A histidine, set in a strand two positions from a threonine, marks the binding site on this target, a 2'-5' RNA ligase family protein from Thermotogae. The structures and binding outcomes that follow are computational estimates, and none has been measured.

Target sequence: MKALVTLLPDRISEMVHLIWHELERDFNFRSVLVTPYPHFTYCVVEDSTEGLYEKIEATIESVDPFTVRTEYLGVFSGESPVVYIGIARIPELSRFHDALWRRFFGPERDAQDLYGIAHWIPHITLIFGRDLNRENFCPAMERLVFRDFHREFEVNNLAILSGSLEGGIEIEKIFYFRGKHTPDR

Starting minibinder: SEREEKRRLRRALKRLFQKAGMTREQAEEMQEENGASNFFDDDDDDPTVEQLKKILKGFIAYAMR

Backbone model:
């Protein structure tokens, strides 16, 4: 499996790393560190996907960098909840996701996949539910819920995260949008 | 070879579970849910390559959320 993501700019990535390390230190939350690259995910594709790079290049060929906002601390509820920083689904972001999704999937998948156009909620994961239980959930939320998560940042890339047969998650390739690459912000 | 691929997949799963801080009990539960029985040992007899790939794919997809 491979994830198509945006890697966060350095300033936002640093904030996420600080939160991850605080949660590891004080709560022993380690599951999120399996993928140690702050990101948000557009979709997941099979390892054997034909023309993966060509489809990405075609999608981003005419895309300029655009600004998005992190807005809130959220929870996907259920048996294995996920605590995350929510990203506002502005029209530019939704259009980019739609264009990317259509390169890989037909309309039959739109409502059947968590990343499908009907369901997609862009987010930055802070805590995976494997680490949460009834004893630690309220203390963890108390640690986080009063913080200001409002940030604006530029989306300038699509990257491939891939699982390694050596047991790690790696950045396979980063594709930058049109225009000048914007280093560290 | 199939035997070499099984060893690589078992090592990959062990590394991912260790990175995630999984207990042995939690990892064994995940094995049972996917029809595998003993991927912590370097034993070729229990899980198939397809079973190990299925477990690895599921964990990777979850970890990239």
């Amino acid at each position: 499996m491979k994830a198509l993501v945006t890697l966060l700019p350095d300033r936002i990535s640093e904030m996420v790393h600080l939160i991850w390390h605080e949660l590891e230190r004080d709560f022993n939350f380690r599951s999120v560190l399996v993928t140690p690259y702050p990101h948000f995910t557009y979709c997941v594709v099979e390892d054997s996907t034909e023309g993966l790079y060509e489809k990405i290049e075609a999608t981003i060929e005419s895309v300029d960098p655009f600004t998005v906002r992190t807005e809130y601390l959220g929870v996907f509820s259920g048996e294995s909840p996920v605590v995350y920083i929510g990203i506002a689904r502005i029209p530019e972001l939704s259009r980019f996701h739609d264009a990317l999704w259509r390169r890989f999937f037909g309309p039959e998948r739109d409502a059947q996949d968590l990343y499908g156009i009907a369901h997609w909620i862009p987010h930055i994961t802070l805590i995976f539910g494997r680490d949460l239980n009834r004893e630690n959930f309220c203390p963890a939320m108390e640690r986080l819920v009063f913080r200001d998560f409002h940030r604006e940042f530029e989306v300038n890339n699509l990257a491939i995260l891939s699982g390694s047969l050596e047991g790690g998650i790696e950045i396979e390739k980063i594709f930058y949008f049109r225009g000048k690459h914007t280093p560290d912000r | 070879s199939e035997r070499e691929e099984k060893r690589r997949l078992r090592r990959a799963l062990k590394r991912l579970f260790q990175k995630a801080g999984m207990t042995r009990e939690q990892a064994e539960e995940m094995q049972e849910e996917n029809g595998a029985s003993n991927f912590f040992d370097d034993d070729d007899d229990d899980p198939t390559v397809e079973q190990l790939k299925k477990i690895l794919k599921g964990f990777i997809a979850y970890a990239m959320r």

The binder's third helix ends beside that pair, target H39 and T41, while its first helix lies along target residues L165 to G168. Each candidate makes swaps in the binder and is compared with the parent sequence, the best design up to that point.

What happens with L to E at position 16, F to Y at position 59 and Y to I at position 62?

Result: The predicted effect is negative. In the parent, binder L16 in the first helix rests on target G167 and G168, while in the third helix F59 meets target V34 and Y62 meets target F128 and R130. The candidate has no reliable pose. A charge against the glycines could be costly, but the three swaps cannot be separated.

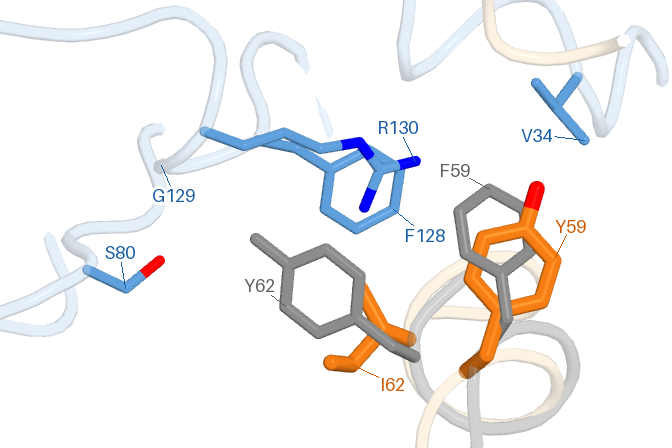
Y to I at position 62 and F to Y at position 59 near target V34, F128 and R130, with old side chains gray, new ones orange and target residues blue. These views use one predicted model apiece and draw its polar contacts as dashes; the discussion ignores those that don't recur across predictions.

How does the binder fare with R to I at position 8, K to Y at position 19 and R to D at position 65?

Result: Predicted affinity is lower, and no trustworthy pose emerges. Binder R8 and K19, in the first helix, only graze the target. The terminal R65 lies against target F128 and hydrogen bonds through its backbone to target T125. A short acid may cover that ring poorly, though any of the swaps could be responsible.

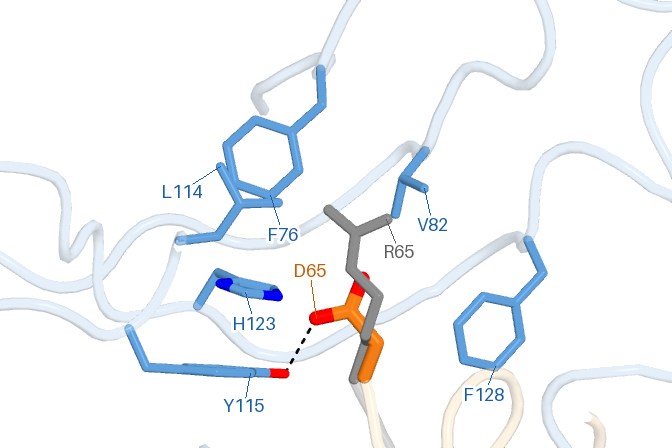
R to D at position 65, with target L114, Y115, H123 and F128.

What follows from L to R at position 9?

Result: The candidate is predicted to bind more weakly. Binder L9, in the first helix, just brushes target L165, and the arginine version cannot be placed with confidence. So light a contact hardly explains the loss, and the leucine may also support the binder's own fold.

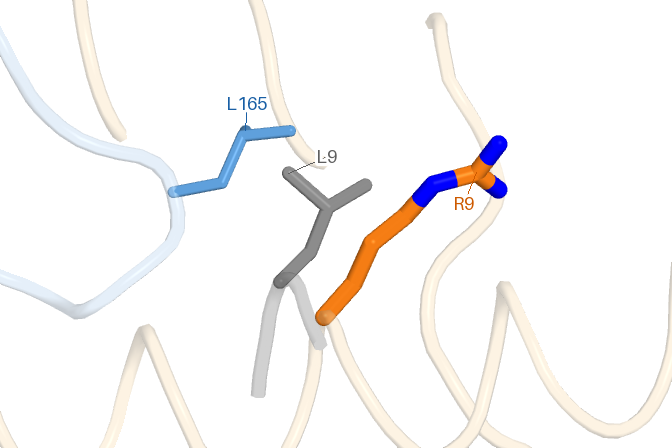
L to R at position 9, laid onto the parent's pose beside target L165.

What does K to R at position 57 do?

Result: Computed binding is essentially unchanged. The lysine, in the third helix, skims target M1, and arginine settles against it more fully. Both are long and positive, which may make them interchangeable here. The parent keeps its lysine.

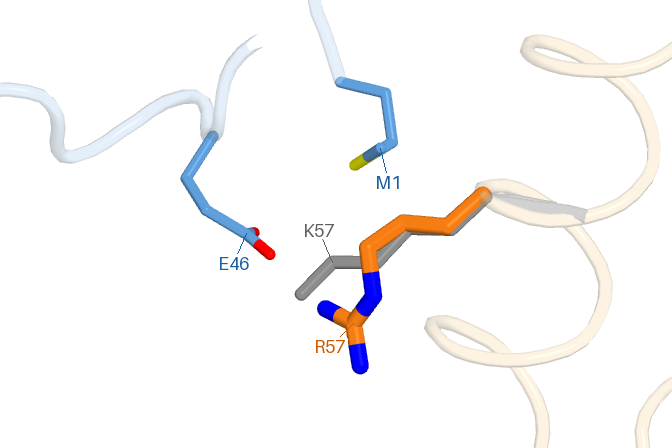
K to R at position 57, with target M1 and E46.

What comes of Q to D at position 18 with Q to G at position 31?

Result: There is a large predicted gain, and both swaps enter the parent sequence. Neither glutamine holds a steady target contact. D18, in the first helix, now grazes target R30, while G31, in the second, stays clear of the target. An acid near an arginine may help, but the contacts do not explain a gain this large or show which swap matters.

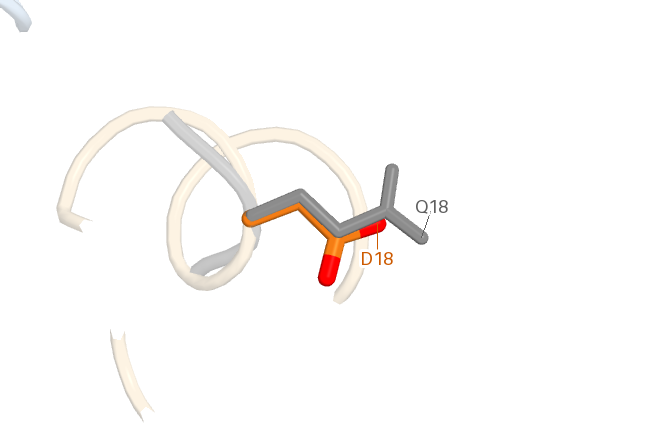
Q to D at position 18, with no target residue close enough to be drawn.

How does L to Y at position 16 affect binding?

Result: Predicted affinity is higher, and the tyrosine is carried forward. In this parent the leucine rests only on target G167. Tyrosine spreads across target V34, G167, G168 and I169 and hydrogen bonds to the backbone of target S164 and G168, while binder A12 regains a contact with target L165.

Glycines leave the backbone exposed, so a flat ring can lie close and its hydroxyl can reach the peptide groups. That pairing probably explains the gain from this single swap.

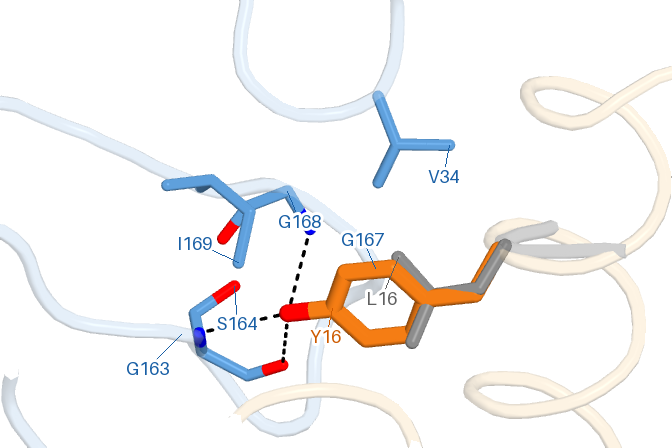
L to Y at position 16, with target V34, S164, G167, G168 and I169.

What happens with E to M at position 5, R to K at position 15 and M to F at position 64?

Result: The predicted effect is neutral, so the parent stays. Position 5 is away from the target, and K15 loses the arginine's salt bridge to target E166. At the end of the third helix, binder M64 sits among target M1, K2, A3, L161 and I169. Phenylalanine keeps these neighbours and adds target V44 and S162, while binder R65 picks up target L114 and H123. The added contacts bring no net benefit in this combination.

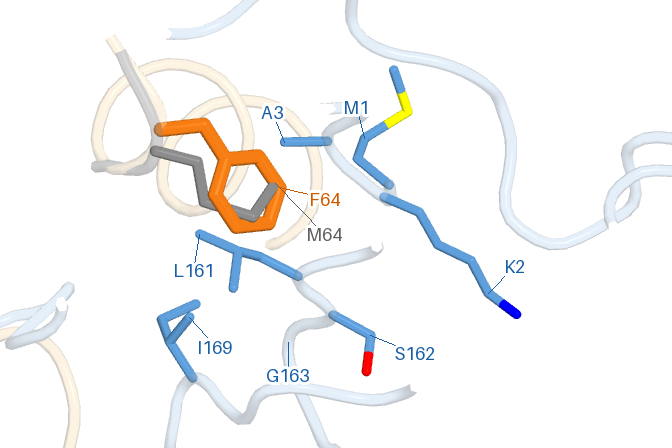
M to F at position 64, with target M1, A3, L161, S162 and I169.

What is the effect of D to E at position 18 and Y to Q at position 62?

Result: Predicted affinity stays about level, and neither swap is kept. Either acid at 18 hydrogen bonds through its backbone to target R30. Q62 trades the tyrosine's contact with target F128 for a hydrogen bond to target R130, and the two may roughly balance.

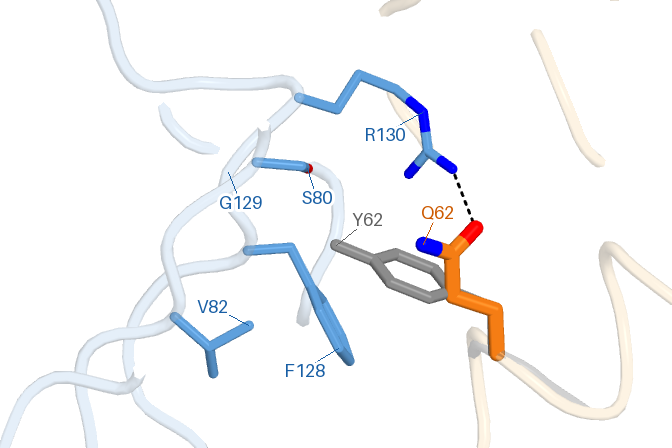
Y to Q at position 62, with target F128, G129 and R130.

What does R to K at position 15 do alone?

Result: Computed binding holds steady, and arginine remains. In the first helix, lysine still hydrogen bonds to the backbone of target E166 and rests on target G167, but loses the salt bridge and packing with the glutamate. That charge pair seems to add little, as is common where water competes.

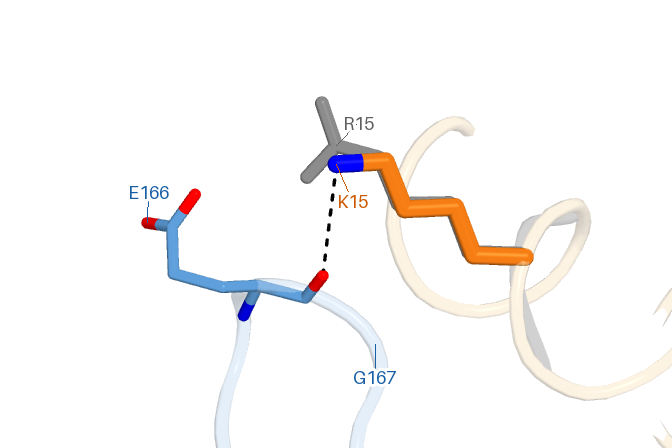
R to K at position 15, with target E166 and G167.

How does the binder respond to D to P at position 42, D to N at position 44 and M to F at position 64?

Result: Computed binding goes up, and all three swaps join the parent sequence. Positions 42 and 44 lie in a binder loop with no steady target contact before or after. F64 again extends the methionine's contacts to target V44 and S162. Binder Y62 gains target R130, and binder R65 gains target L114 and a backbone hydrogen bond to target H123.

The ring may fill this largely nonpolar pocket better, but it brought no gain in its earlier combination. Stiffening the acidic loop and reducing its charge could also contribute, so the credit belongs to the set.

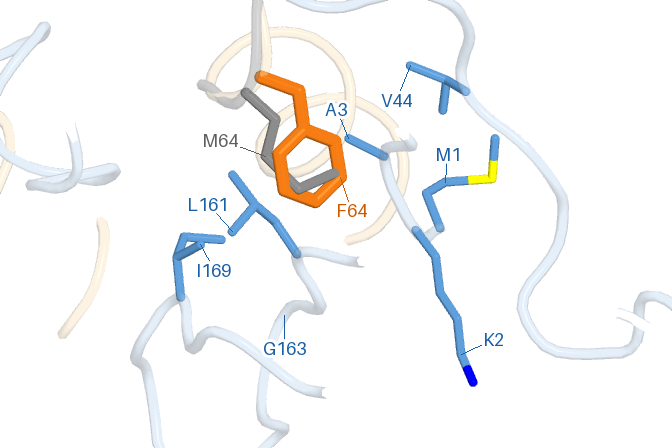
M to F at position 64, with target M1, A3, V44, L161 and I169.

What follows from A to E at position 12, D to Q at position 18 and A to V at position 20?

Result: The predicted loss is large, and the pose becomes uncertain. All three sit in the first helix, where the parent's A12 touches target L165, and its D18 and A20 hydrogen bond through their backbones to target R30 and S31 respectively. Larger side chains may crowd these close approaches, and an acid suits a leucine poorly, but no swap is isolated.

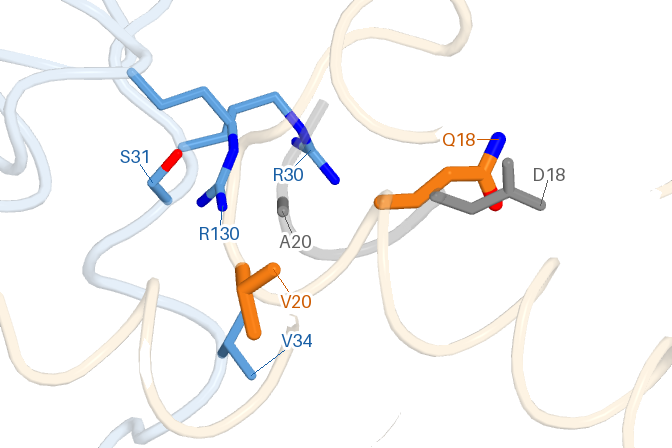
A to V at position 20 and D to Q at position 18, laid onto the parent's pose near target R30, S31 and V34.

What comes of E to A at position 4, R to A at position 7 and Y to Q at position 62?

Result: There is no clear predicted gain or loss, and the parent stands. Positions 4 and 7, early in the first helix, have no steady target contact in either form. Q62 again hydrogen bonds to target R130, apparently making up for the tyrosine's packing against target F128 and R130.

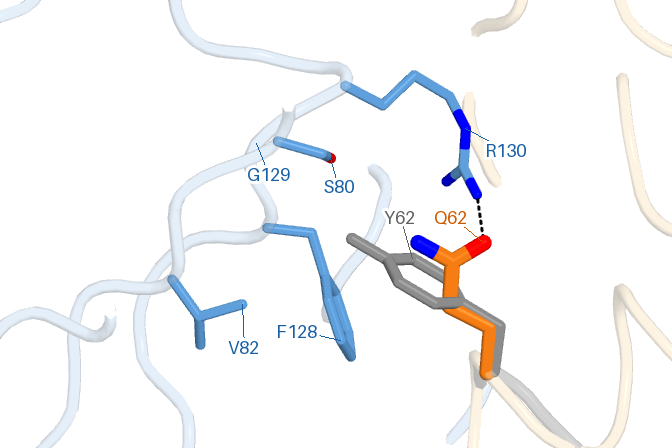
Y to Q at position 62, beside target F128 and R130.

What happens with E to M at position 5 and R to K at position 15?

Result: The candidate is predicted to bind about as tightly as the parent, which is retained. M5, like the glutamate, stays off the target. K15 keeps the hydrogen bond to the backbone of target E166, and the missing salt bridge again seems dispensable.

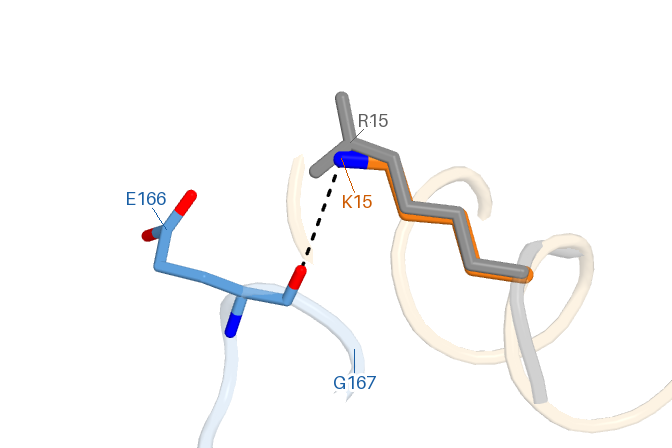
R to K at position 15, beside target E166 and G167.

How does the binder fare with L to W at position 9, Y to H at position 16 and D to Q at position 18?

Result: Computed binding goes down sharply. W9 presses on target L165 more fully than leucine did. H16 keeps the tyrosine's hydrogen bonds and glycine contacts but loses target V34 and I169, and Q18 lets go of target R30. Binder K19 gains a hydrogen bond to the backbone of target G167, but binder R15, Q26 and A63 lose contacts with target G167, R130 and V34 respectively.

The smaller, more polar ring may leave the nonpolar patch uncovered. However, both candidates that restore glutamine at 18 show large predicted losses, so the missing acid is also a suspect.

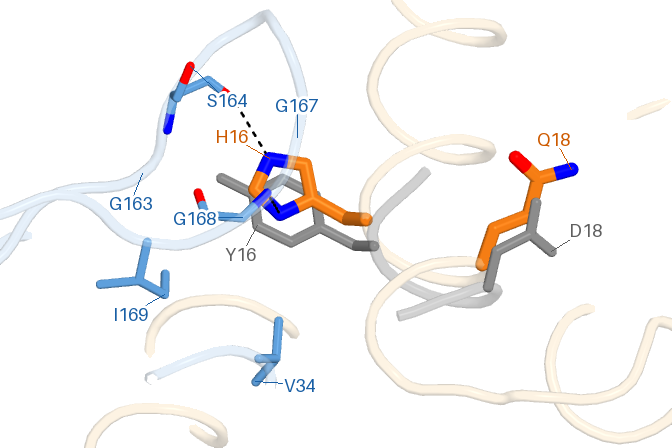
Y to H at position 16 and D to Q at position 18, with target V34, S164, G167, G168 and I169.

What is the effect of R to K at position 15, G to D at position 58 and Y to Q at position 62?

Result: Predicted affinity barely moves, and none is adopted. K15 and Q62 make the same trades as before at target E166 and R130, and position 58, in the third helix, has no steady target contact either way. Binder K19 adds a hydrogen bond to the backbone of target G167, without evident benefit.

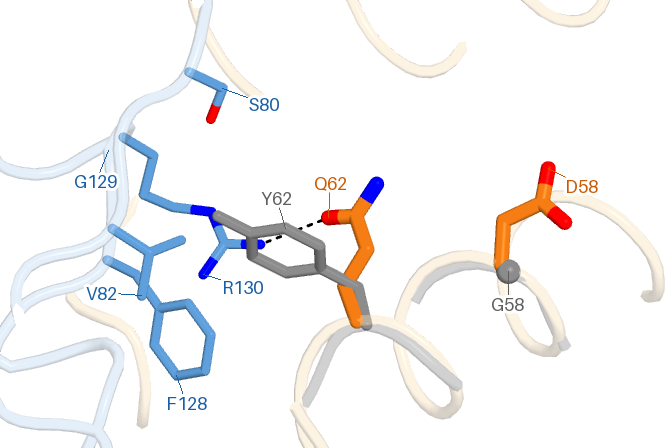
Y to Q at position 62 and G to D at position 58, with target F128, G129 and R130.

The best design overall carries Y16, D18, G31, P42, N44 and F64. It is predicted to bind far more tightly than the starting design, with a confidently modelled interface.

Final sequence: SEREEKRRLRRALKRYFDKAGMTREQAEEMGEENGASNFFDPDNDDPTVEQLKKILKGFIAYAFR

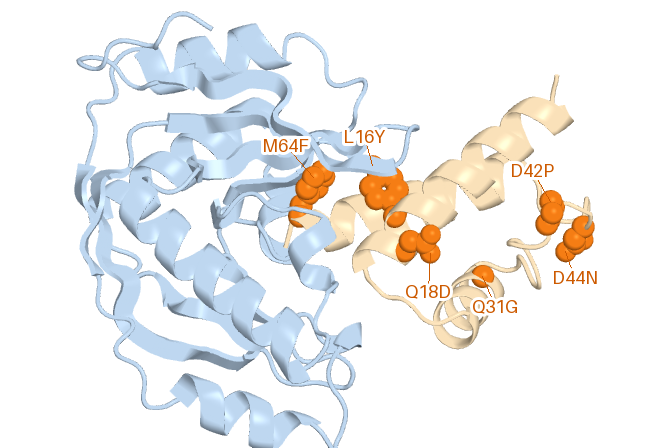
The final complex, with the target pale blue, the binder pale orange and side chains that differ from the start as orange spheres.

The predictions favor a binder that grips this target with its first and third helices. The clearest preference is tyrosine at binder position 16, covering target V34, G167, G168 and I169 and hydrogen bonding to the exposed backbone. Nearby, they favor an acid at 18 by target R30 and small residues at 12 and 20, though that evidence comes from combined swaps.

In the third helix, the favored design sets nonpolar F59, I60 and A63 against the target's V34 and I169 patch. Position 64 takes a large nonpolar side chain, phenylalanine or methionine, with its backbone bonded to target H39 and T41, and R65 rests on target F128. Positions 15 and 57 accept arginine or lysine, and 62 accepts tyrosine or glutamine. G31, P42 and N44 make no steady target contact but belong to sets with predicted gains.

The predictions argue against arginine at 9. With less certainty, since these swaps came in groups, they also discourage glutamate or histidine at 16, glutamine at 18, larger residues at 12 and 20, and aspartate at 65.